Designing an antibody Fv against a DUF4864 domain-containing protein from Alphaproteobacteria

Target sequence: MRYVIALLLAISLAPAGLRAQGSEIPDVIRDQISAFQADDFTAAFDHASPTIKRLFGTPERFGQMVQSGYPMVYRPADVQMLDLREMGAARIQRVMIRDAEGRLHFLDYQMIPSDAGWQIDGVQIVRDGQVGA

Starting heavy (HC) and light (LC) chains, each numbered sequentially: VH: QVKLQQSGAEFVKAGASVKLSCKTSGYTLNSYLMHWVKQSPGQGLEWIGEIDIYNGETNYNQKFKGKATLTVDKSSSTAYMHLNSLTSEDSAVYYCTSTNLYSDSWGQGTTVTVSS VL: DIELTQSPLSLPVSLGDQASISCTSSQSLSVFGIIQALHWYLQKPGQSPKLLIYTVSKRASGVPDRFSGSGSGTDFTLKISRVEAADLGIYFCSQILRDPVTFGGGTKLEIK

In silico complex, binder last:
Amino acid sequence: MRYVIALLLAISLAPAGLRAQGSEIPDVIRDQISAFQADDFTAAFDHASPTIKRLFGTPERFGQMVQSGYPMVYRPADVQMLDLREMGAARIQRVMIRDAEGRLHFLDYQMIPSDAGWQIDGVQIVRDGQVGA
Amino acid sequence: QVKLQQSGAEFVKAGASVKLSCKTSGYTLNSYLMHWVKQSPGQGLEWIGEIDIYNGETNYNQKFKGKATLTVDKSSSTAYMHLNSLTSEDSAVYYCTSTNLYSDSWGQGTTVTVSS
Amino acid sequence: DIELTQSPLSLPVSLGDQASISCTSSQSLSVFGIIQALHWYLQKPGQSPKLLIYTVSKRASGVPDRFSGSGSGTDFTLKISRVEAADLGIYFCSQILRDPVTFGGGTKLEIK
Repeated sequence: MRYVIALLLAISLAPAGLRAQGSEIPDVIRDQISAFQADDFTAAFDHASPTIKRLFGTPERFGQMVQSGYPMVYRPADVQMLDLREMGAARIQRVMIRDAEGRLHFLDYQMIPSDAGWQIDGVQIVRDGQVGA
Repeated sequence: QVKLQQSGAEFVKAGASVKLSCKTSGYTLNSYLMHWVKQSPGQGLEWIGEIDIYNGETNYNQKFKGKATLTVDKSSSTAYMHLNSLTSEDSAVYYCTSTNLYSDSWGQGTTVTVSS
Repeated sequence: DIELTQSPLSLPVSLGDQASISCTSSQSLSVFGIIQALHWYLQKPGQSPKLLIYTVSKRASGVPDRFSGSGSGTDFTLKISRVEAADLGIYFCSQILRDPVTFGGGTKLEIK
């Protein structure tokens, strides 16, 4: 199992004078995936939690790890948001990803709140027998 | 290689404030986060907090909230730590550091001495 | 908070001896099941801490191979196969996985 985090910018802004607060968790995850598809690792890294930024240090190292460890996240053919679960202040968003070879992958994105919106603190690949609803 | 140059020793009275600096070169090659660490005489090392040097987001050890404030000036590549309401318990060596899973750099340390 | 407990606090040795220092974490330091977010530092008198070992077992640049690290999960060990005068000082373990970042209490390696 490998853990990879960060998502892109798509903390959306409301009109004039409002900050991008409360971007929905699926929007954050989709924006990260869009950043990976554009090879914009700086944008992808900007949504990483402090823990992920501390561990990997730079967008470049983070991007290298995602490319090698989570190729289905780096270049998905299809992405579908499944159940959202609560875990205290954190949320677990299950995501189904179809890769370029048509294989299905299930991933649990651990999301934490911050002043800048939701941040990705962990991603766990869900193995056989753990796939539920 | 990241090189961290810290400001010189500070000798201050209790109740005062101090602002320490840490100038970096090449930090974009090493880590987005700058950390600050306190080492008291005869004591271990305590993490104060961290700041993202590009967007200024901070994350503090709860113990130091209200005591320390971290900022960054991107134009001069300098991180700062402001310590307020100093007491003798704040007398220590303060380090800035840049650490991740793969690399590590420490400044030379700044000694703060608080007199009553 | 993740507590790191070092043992022993003081380790008197003769030059040429083998030395062993333990660091025990109150929680697992595993990242991805294969990387452990634990570092070892040496601080010589009047100097800042210097990285010796990163991620349990990898030597930092310029660190001689008489230094080795091992362990997993919560129990970690630093070994020095033949102590030299340059190795004297205080050794710290540190974890960077969880807030707050924490350090062990230190082990002073000193001459008998």

Every structure and binding outcome here is a computed prediction, with nothing measured.

1. Problem: Is LC D99Y predicted to impair binding? Solution: Yes, severely. LC D99, in CDR-L3, forms a salt bridge with R54 on a target helix. Tyrosine removes the charge and adds bulk, which may explain why no reliable complex emerges. The starting design stays.

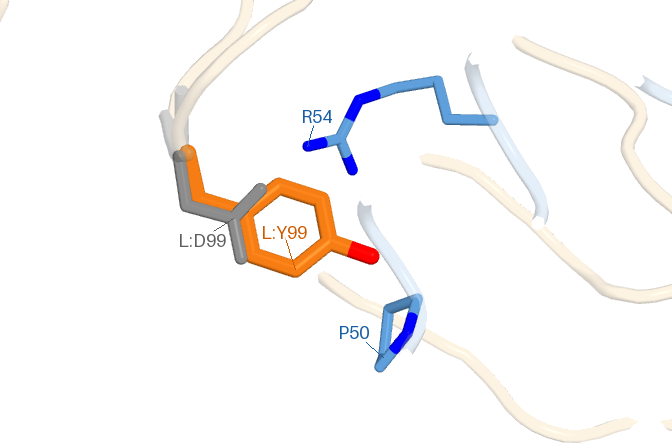
LC D99Y beside target P50 and R54, with the old side chain gray, the new one orange and target residues blue. The close-ups each come from a single predicted structure, whose polar contacts are dashed; the text goes by what most predictions agree on, which may be fewer bonds.

2. Problem: Evaluate how HC S31Y with LC F32W compares with the best design so far. Solution: It probably underperforms by far, and its placement is uncertain. HC S31 in CDR-H1 only grazes target G57 and T58, while LC F32 in CDR-L1 rests against target F56 and M65. Either larger ring could crowd the interface.

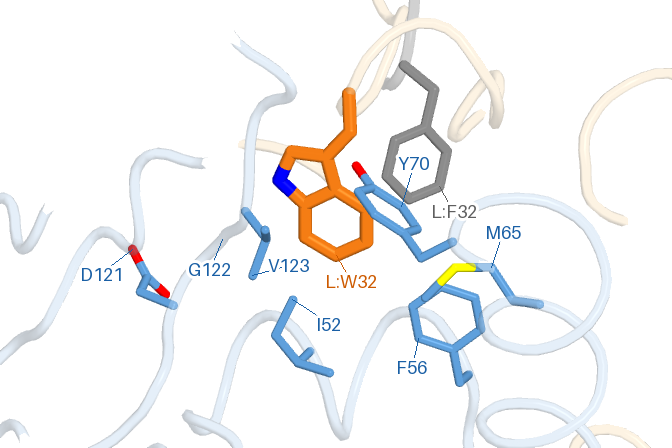
LC F32W with target I52, F56, M65 and Y70.

3. Problem: Suppose someone swaps in HC L33F and N100T. Would that be an upgrade? Solution: Yes, a predicted upgrade, and both mutations carry forward. HC F33 keeps leucine's packing on target R54 but not K53. In CDR-H3, HC T100 trades packing on target G57 for light contact along R54 to G57. LC V31 gains target F56, and LC F32 gains target I52 and F62. This added hydrophobic contact may outweigh what is lost: the HC D52 salt bridge to target K53, and HC Y32's contacts with target G57 and P59. Neither mutation can take sole credit.

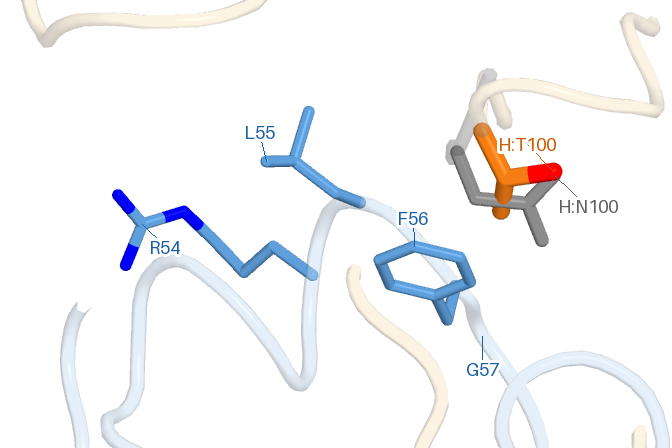
HC N100T with target R54, L55, F56 and G57.

4. Problem: In your view, does HC Y54E make the binder stick better? Solution: Yes, predicted binding improves, and the mutation is kept. Neither residue at this CDR-H2 position touches the target consistently, so the contacts do not explain the gain.

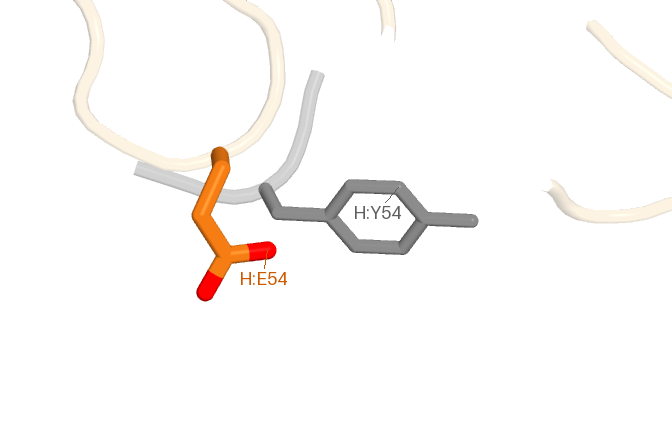
HC Y54E, with no target residue near enough to draw.

5. Problem: Can you tell me whether HC N30P with T99I improves or worsens binding? Solution: The pair is predicted to worsen it greatly. HC P30 brushes target T58, where asparagine has no stable contact, and HC I99 grazes target R54 just as threonine does. Across the interface, LC F32 loses target F62. Proline's rigidity or isoleucine's bulk may shift the heavy-chain loops, but these small contact changes leave the cause open.

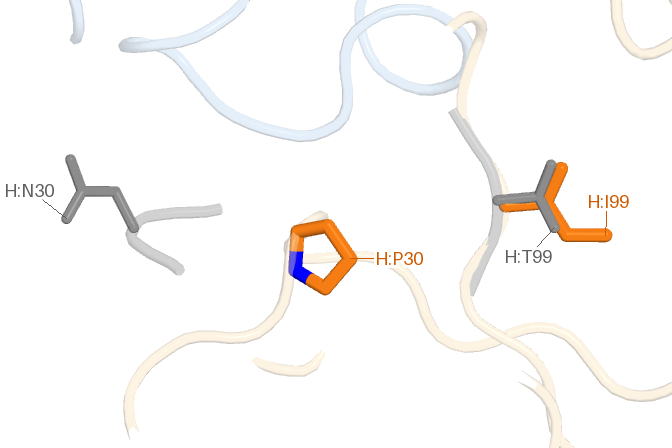
HC N30P and T99I, with the old binder overlaid on the new pose and no target residue near enough to draw.

6. Problem: Does binding get worse or better with HC Y102I and LC F32S? Solution: Much worse, most likely, with no dependable bound arrangement. HC Y102 in CDR-H3 lies against target F56 and R61. In the best design so far, LC F32 contacts target I52, F56, F62, M65, Y70, G122 and V123, and makes a backbone hydrogen bond to Y70. Removing both rings probably strips away much of the hydrophobic grip.

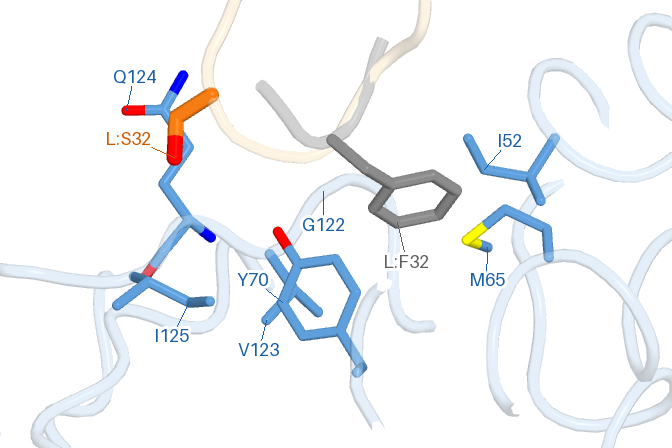
LC F32S overlaid on the earlier pose, with target I52, M65, Y70 and V123.

7. Problem: Are HC T100D and LC I96E expected to impair binding? Solution: Yes, badly, and the model cannot settle on a complex. HC T100 sits against target F56. LC I96 in CDR-L3 covers target L55 and makes a backbone hydrogen bond to R54. Both mutations bring acids to nonpolar contacts, where shedding water is probably costly despite the nearby arginine.

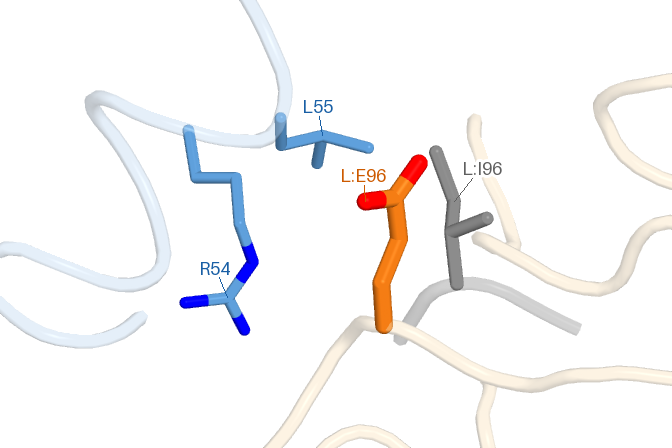
LC I96E with target R54 and L55.

8. Problem: Evaluate HC L101M with Y102N against the best design so far. Solution: It probably falls far short, lacking a trustworthy pose. HC L101 packs against target L55 and F56, and its backbone hydrogen-bonds to that of L55. Methionine is hydrophobic but more flexible, while asparagine cannot supply HC Y102's broad face against target F56 and R61. Either change could loosen CDR-H3.

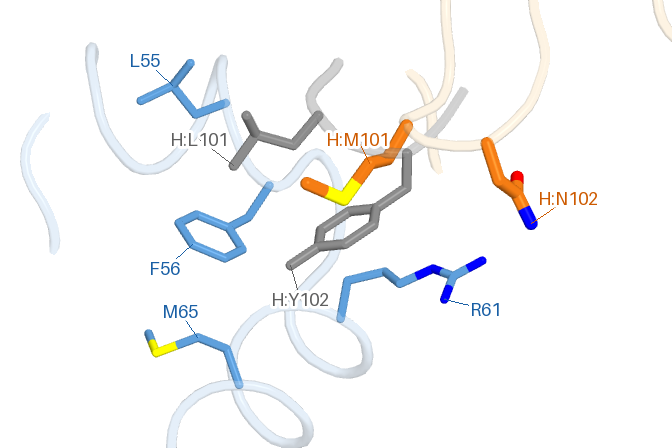
HC L101M and Y102N overlaid on the earlier pose, with target L55, F56, R61 and M65.

9. Problem: Would swapping in HC F33L and LC F32L be an upgrade? Solution: No, a large predicted downgrade. HC L33 still packs on target R54, and HC Y32 regains its backbone hydrogen bond with target G57. LC L32 keeps most of the ring's contacts but loses target I52 and F62. Leucine may be too short to fill this site, though the heavy-chain reversion could also contribute.

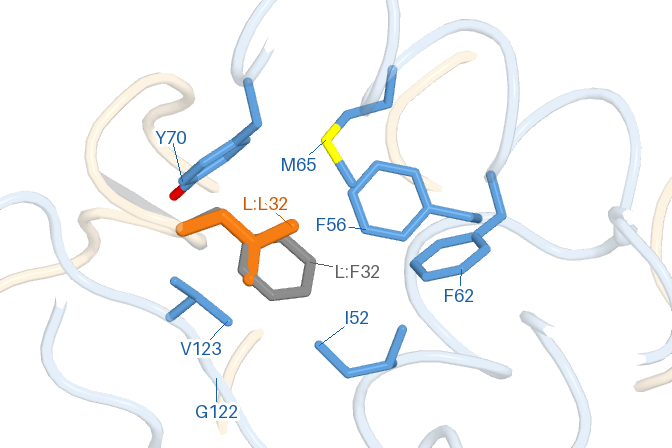
LC F32L with target I52, F56, F62, M65 and Y70.

10. Problem: Do HC T100S and LC I96H make the binder stick better? Solution: No, predicted binding is far worse, and no clear docking emerges. Serine lacks the methyl group that HC T100 can offer target F56. Histidine puts a polar ring where LC I96 covers target L55. Both plausibly erode nonpolar packing.

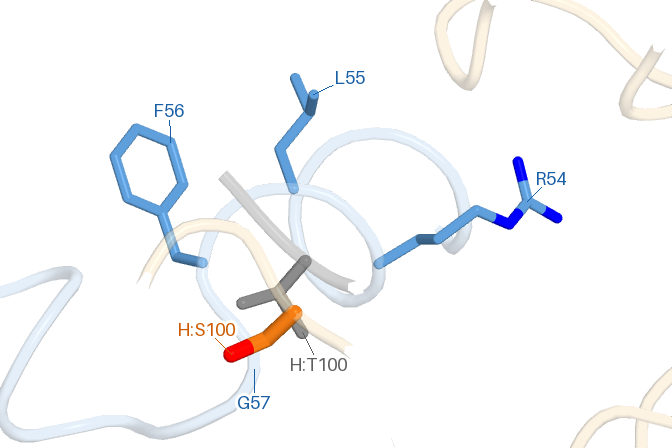
HC T100S with target R54, L55, F56 and G57.

11. Problem: Can you tell me whether HC Y32S with E50Y improves or worsens binding? Solution: The pair improves it in the prediction, and both mutations carry forward. Neither tyrosine nor serine at HC 32 has a persistent target contact here. In CDR-H2, HC Y50 replaces a salt bridge to target R54 with packing against it. Aromatic rings suit arginine's flat, charged end, and LC D99 still supplies a countercharge. That is a plausible explanation, although the two mutations are not separated.

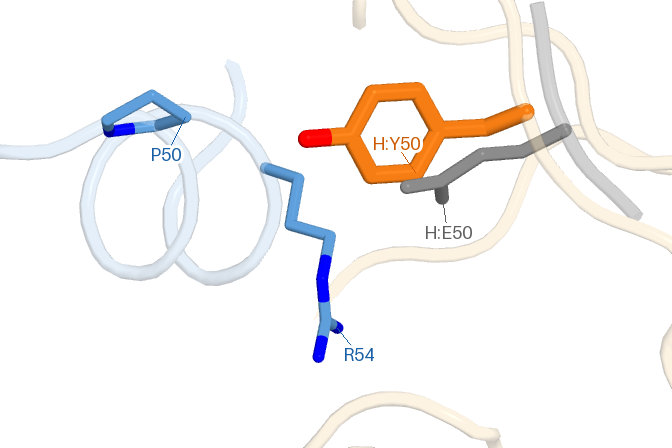
HC E50Y with target P50 and R54.

12. Problem: Is binding worse or better with LC F32Y and L97G? Solution: Worse, most likely. LC Y32 gives up phenylalanine's extensive contacts and only skims target G122 and V123. LC G97 loses leucine's backbone hydrogen bond to target R54, merely brushing T51, R54 and L55. The added hydroxyl may fit poorly in a hydrophobic site, and glycine may make CDR-L3 too flexible.

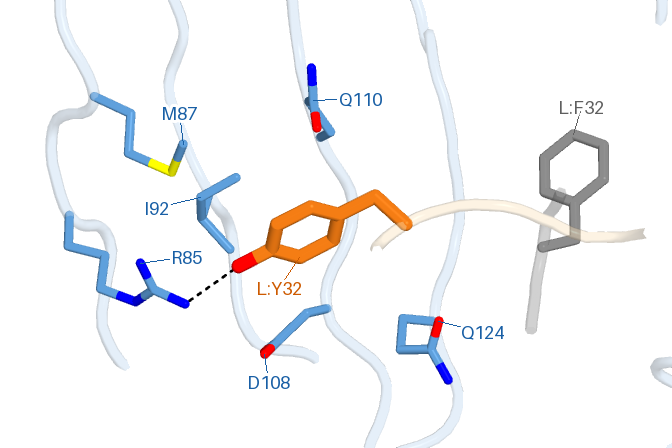
LC F32Y, with the old binder overlaid on the new pose and target R85, M87, I92 and Q124 drawn.

13. Problem: Are HC T100F and LC R98Y predicted to impair binding? Solution: Yes, sharply, leaving no convincing complex. Phenylalanine may be too large for HC T100's place beside target F56. In CDR-L3, tyrosine cannot reproduce LC R98's salt bridge with D121 on a target strand. Either could account for the drop.

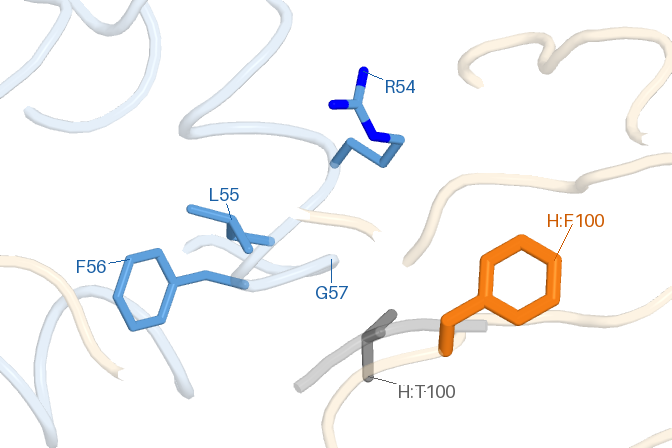
HC T100F with target R54, L55, F56 and G57.

14. Problem: Evaluate HC L101S against the best design so far. Solution: It probably underperforms by a wide margin, with its position on the target unresolved. Serine could in principle keep the backbone hydrogen bond to target L55, but cannot cover L55 and F56 as leucine does. This single mutation points to the importance of the hydrophobic side chain.

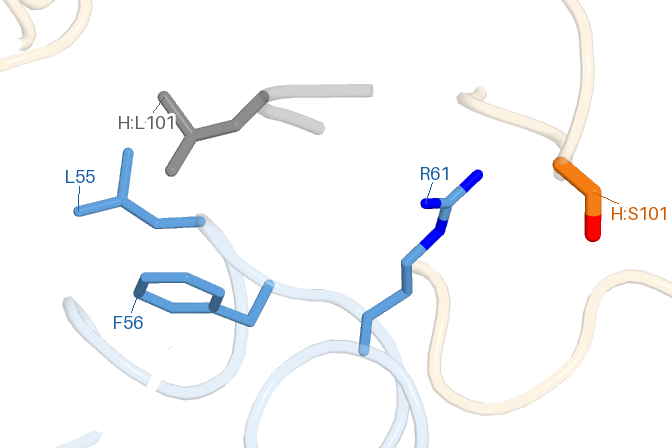
HC L101S overlaid on the earlier pose, with target L55, F56 and R61.

15. Problem: Suppose someone swaps in HC Y102F. Is that an upgrade? Solution: No, the prediction is more of a wash, so tyrosine stays. Both rings lie against target F56 and R61, suggesting that the hydroxyl adds little.

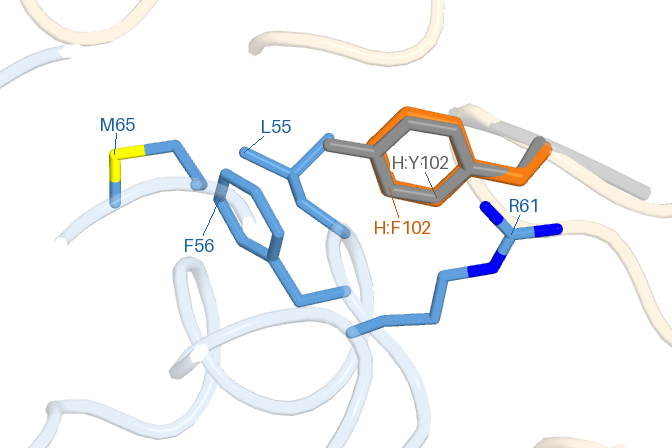
HC Y102F with target L55, F56, R61 and M65.

16. Problem: Would you expect HC N30T with L101S to stick better? Solution: No, predicted binding is much worse, again without a reliable placement. HC N30 only grazes target F56, G57 and T58. Losing HC L101's packing on target L55 and F56 is enough for a large drop on its own, and threonine does not compensate.

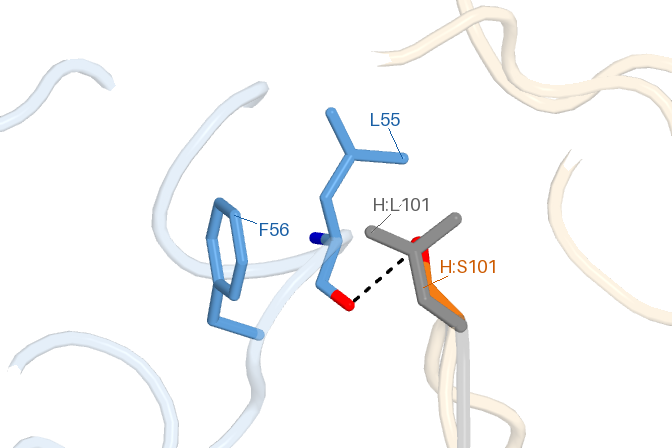
HC L101S with target L55 and F56.

17. Problem: Do HC T100S and LC G33S improve or worsen binding? Solution: They are predicted to worsen it. HC S100 gives up firm packing on target F56 for glancing contacts along R54 to G57. In CDR-L1, LC S33 brushes target Y70, as glycine does, and also Q124. The missing methyl is a plausible cause, but serine may also restrict a loop shape that glycine allows.

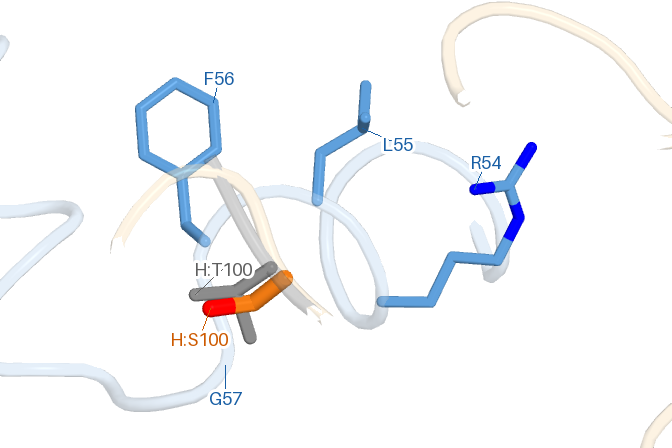
HC T100S with target R54, L55, F56 and G57.

The best design overall is variant 11, which carries HC Y32S, L33F, E50Y, Y54E and N100T. It has a confidently modelled interface and is predicted to bind far better than the starting design.

Final sequences: VH: QVKLQQSGAEFVKAGASVKLSCKTSGYTLNSSFMHWVKQSPGQGLEWIGYIDIENGETNYNQKFKGKATLTVDKSSSTAYMHLNSLTSEDSAVYYCTSTTLYSDSWGQGTTVTVSS VL: DIELTQSPLSLPVSLGDQASISCTSSQSLSVFGIIQALHWYLQKPGQSPKLLIYTVSKRASGVPDRFSGSGSGTDFTLKISRVEAADLGIYFCSQILRDPVTFGGGTKLEIK

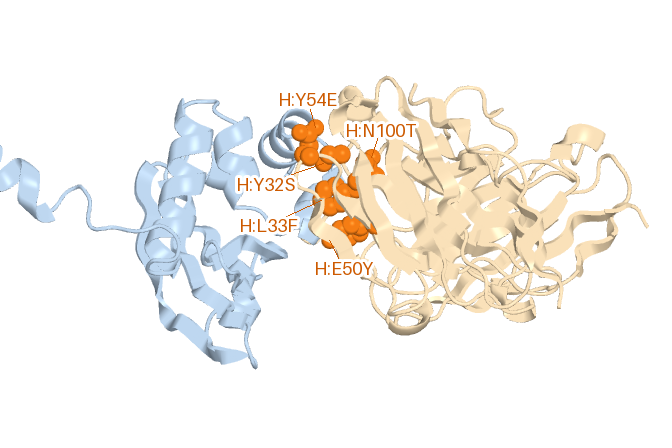
The final complex, with the target pale blue, the binder pale orange and side chains that differ from the start as orange spheres.

The predictions favor close hydrophobic packing around target L55 and F56. That means leucine at HC 101, either tyrosine or phenylalanine at HC 102, and compact threonine at HC 100, supported by LC V31, I35 and I96. They also favor phenylalanine at LC 32, reaching target I52, F62, M65 and Y70. Every replacement tried there fares worse, though always alongside another mutation.

For target R54, the favored setting combines the rings of HC F33 and Y50, the acid of LC D99, and backbone hydrogen bonds from LC I96 and L97. LC R98 adds a positive partner for target D121. The clearest changes to avoid, each tested alone, are serine at HC 101 and tyrosine at LC 99. The paired mutations also argue against putting acids into the nonpolar contacts, resizing HC 100 or removing the ring at HC 102.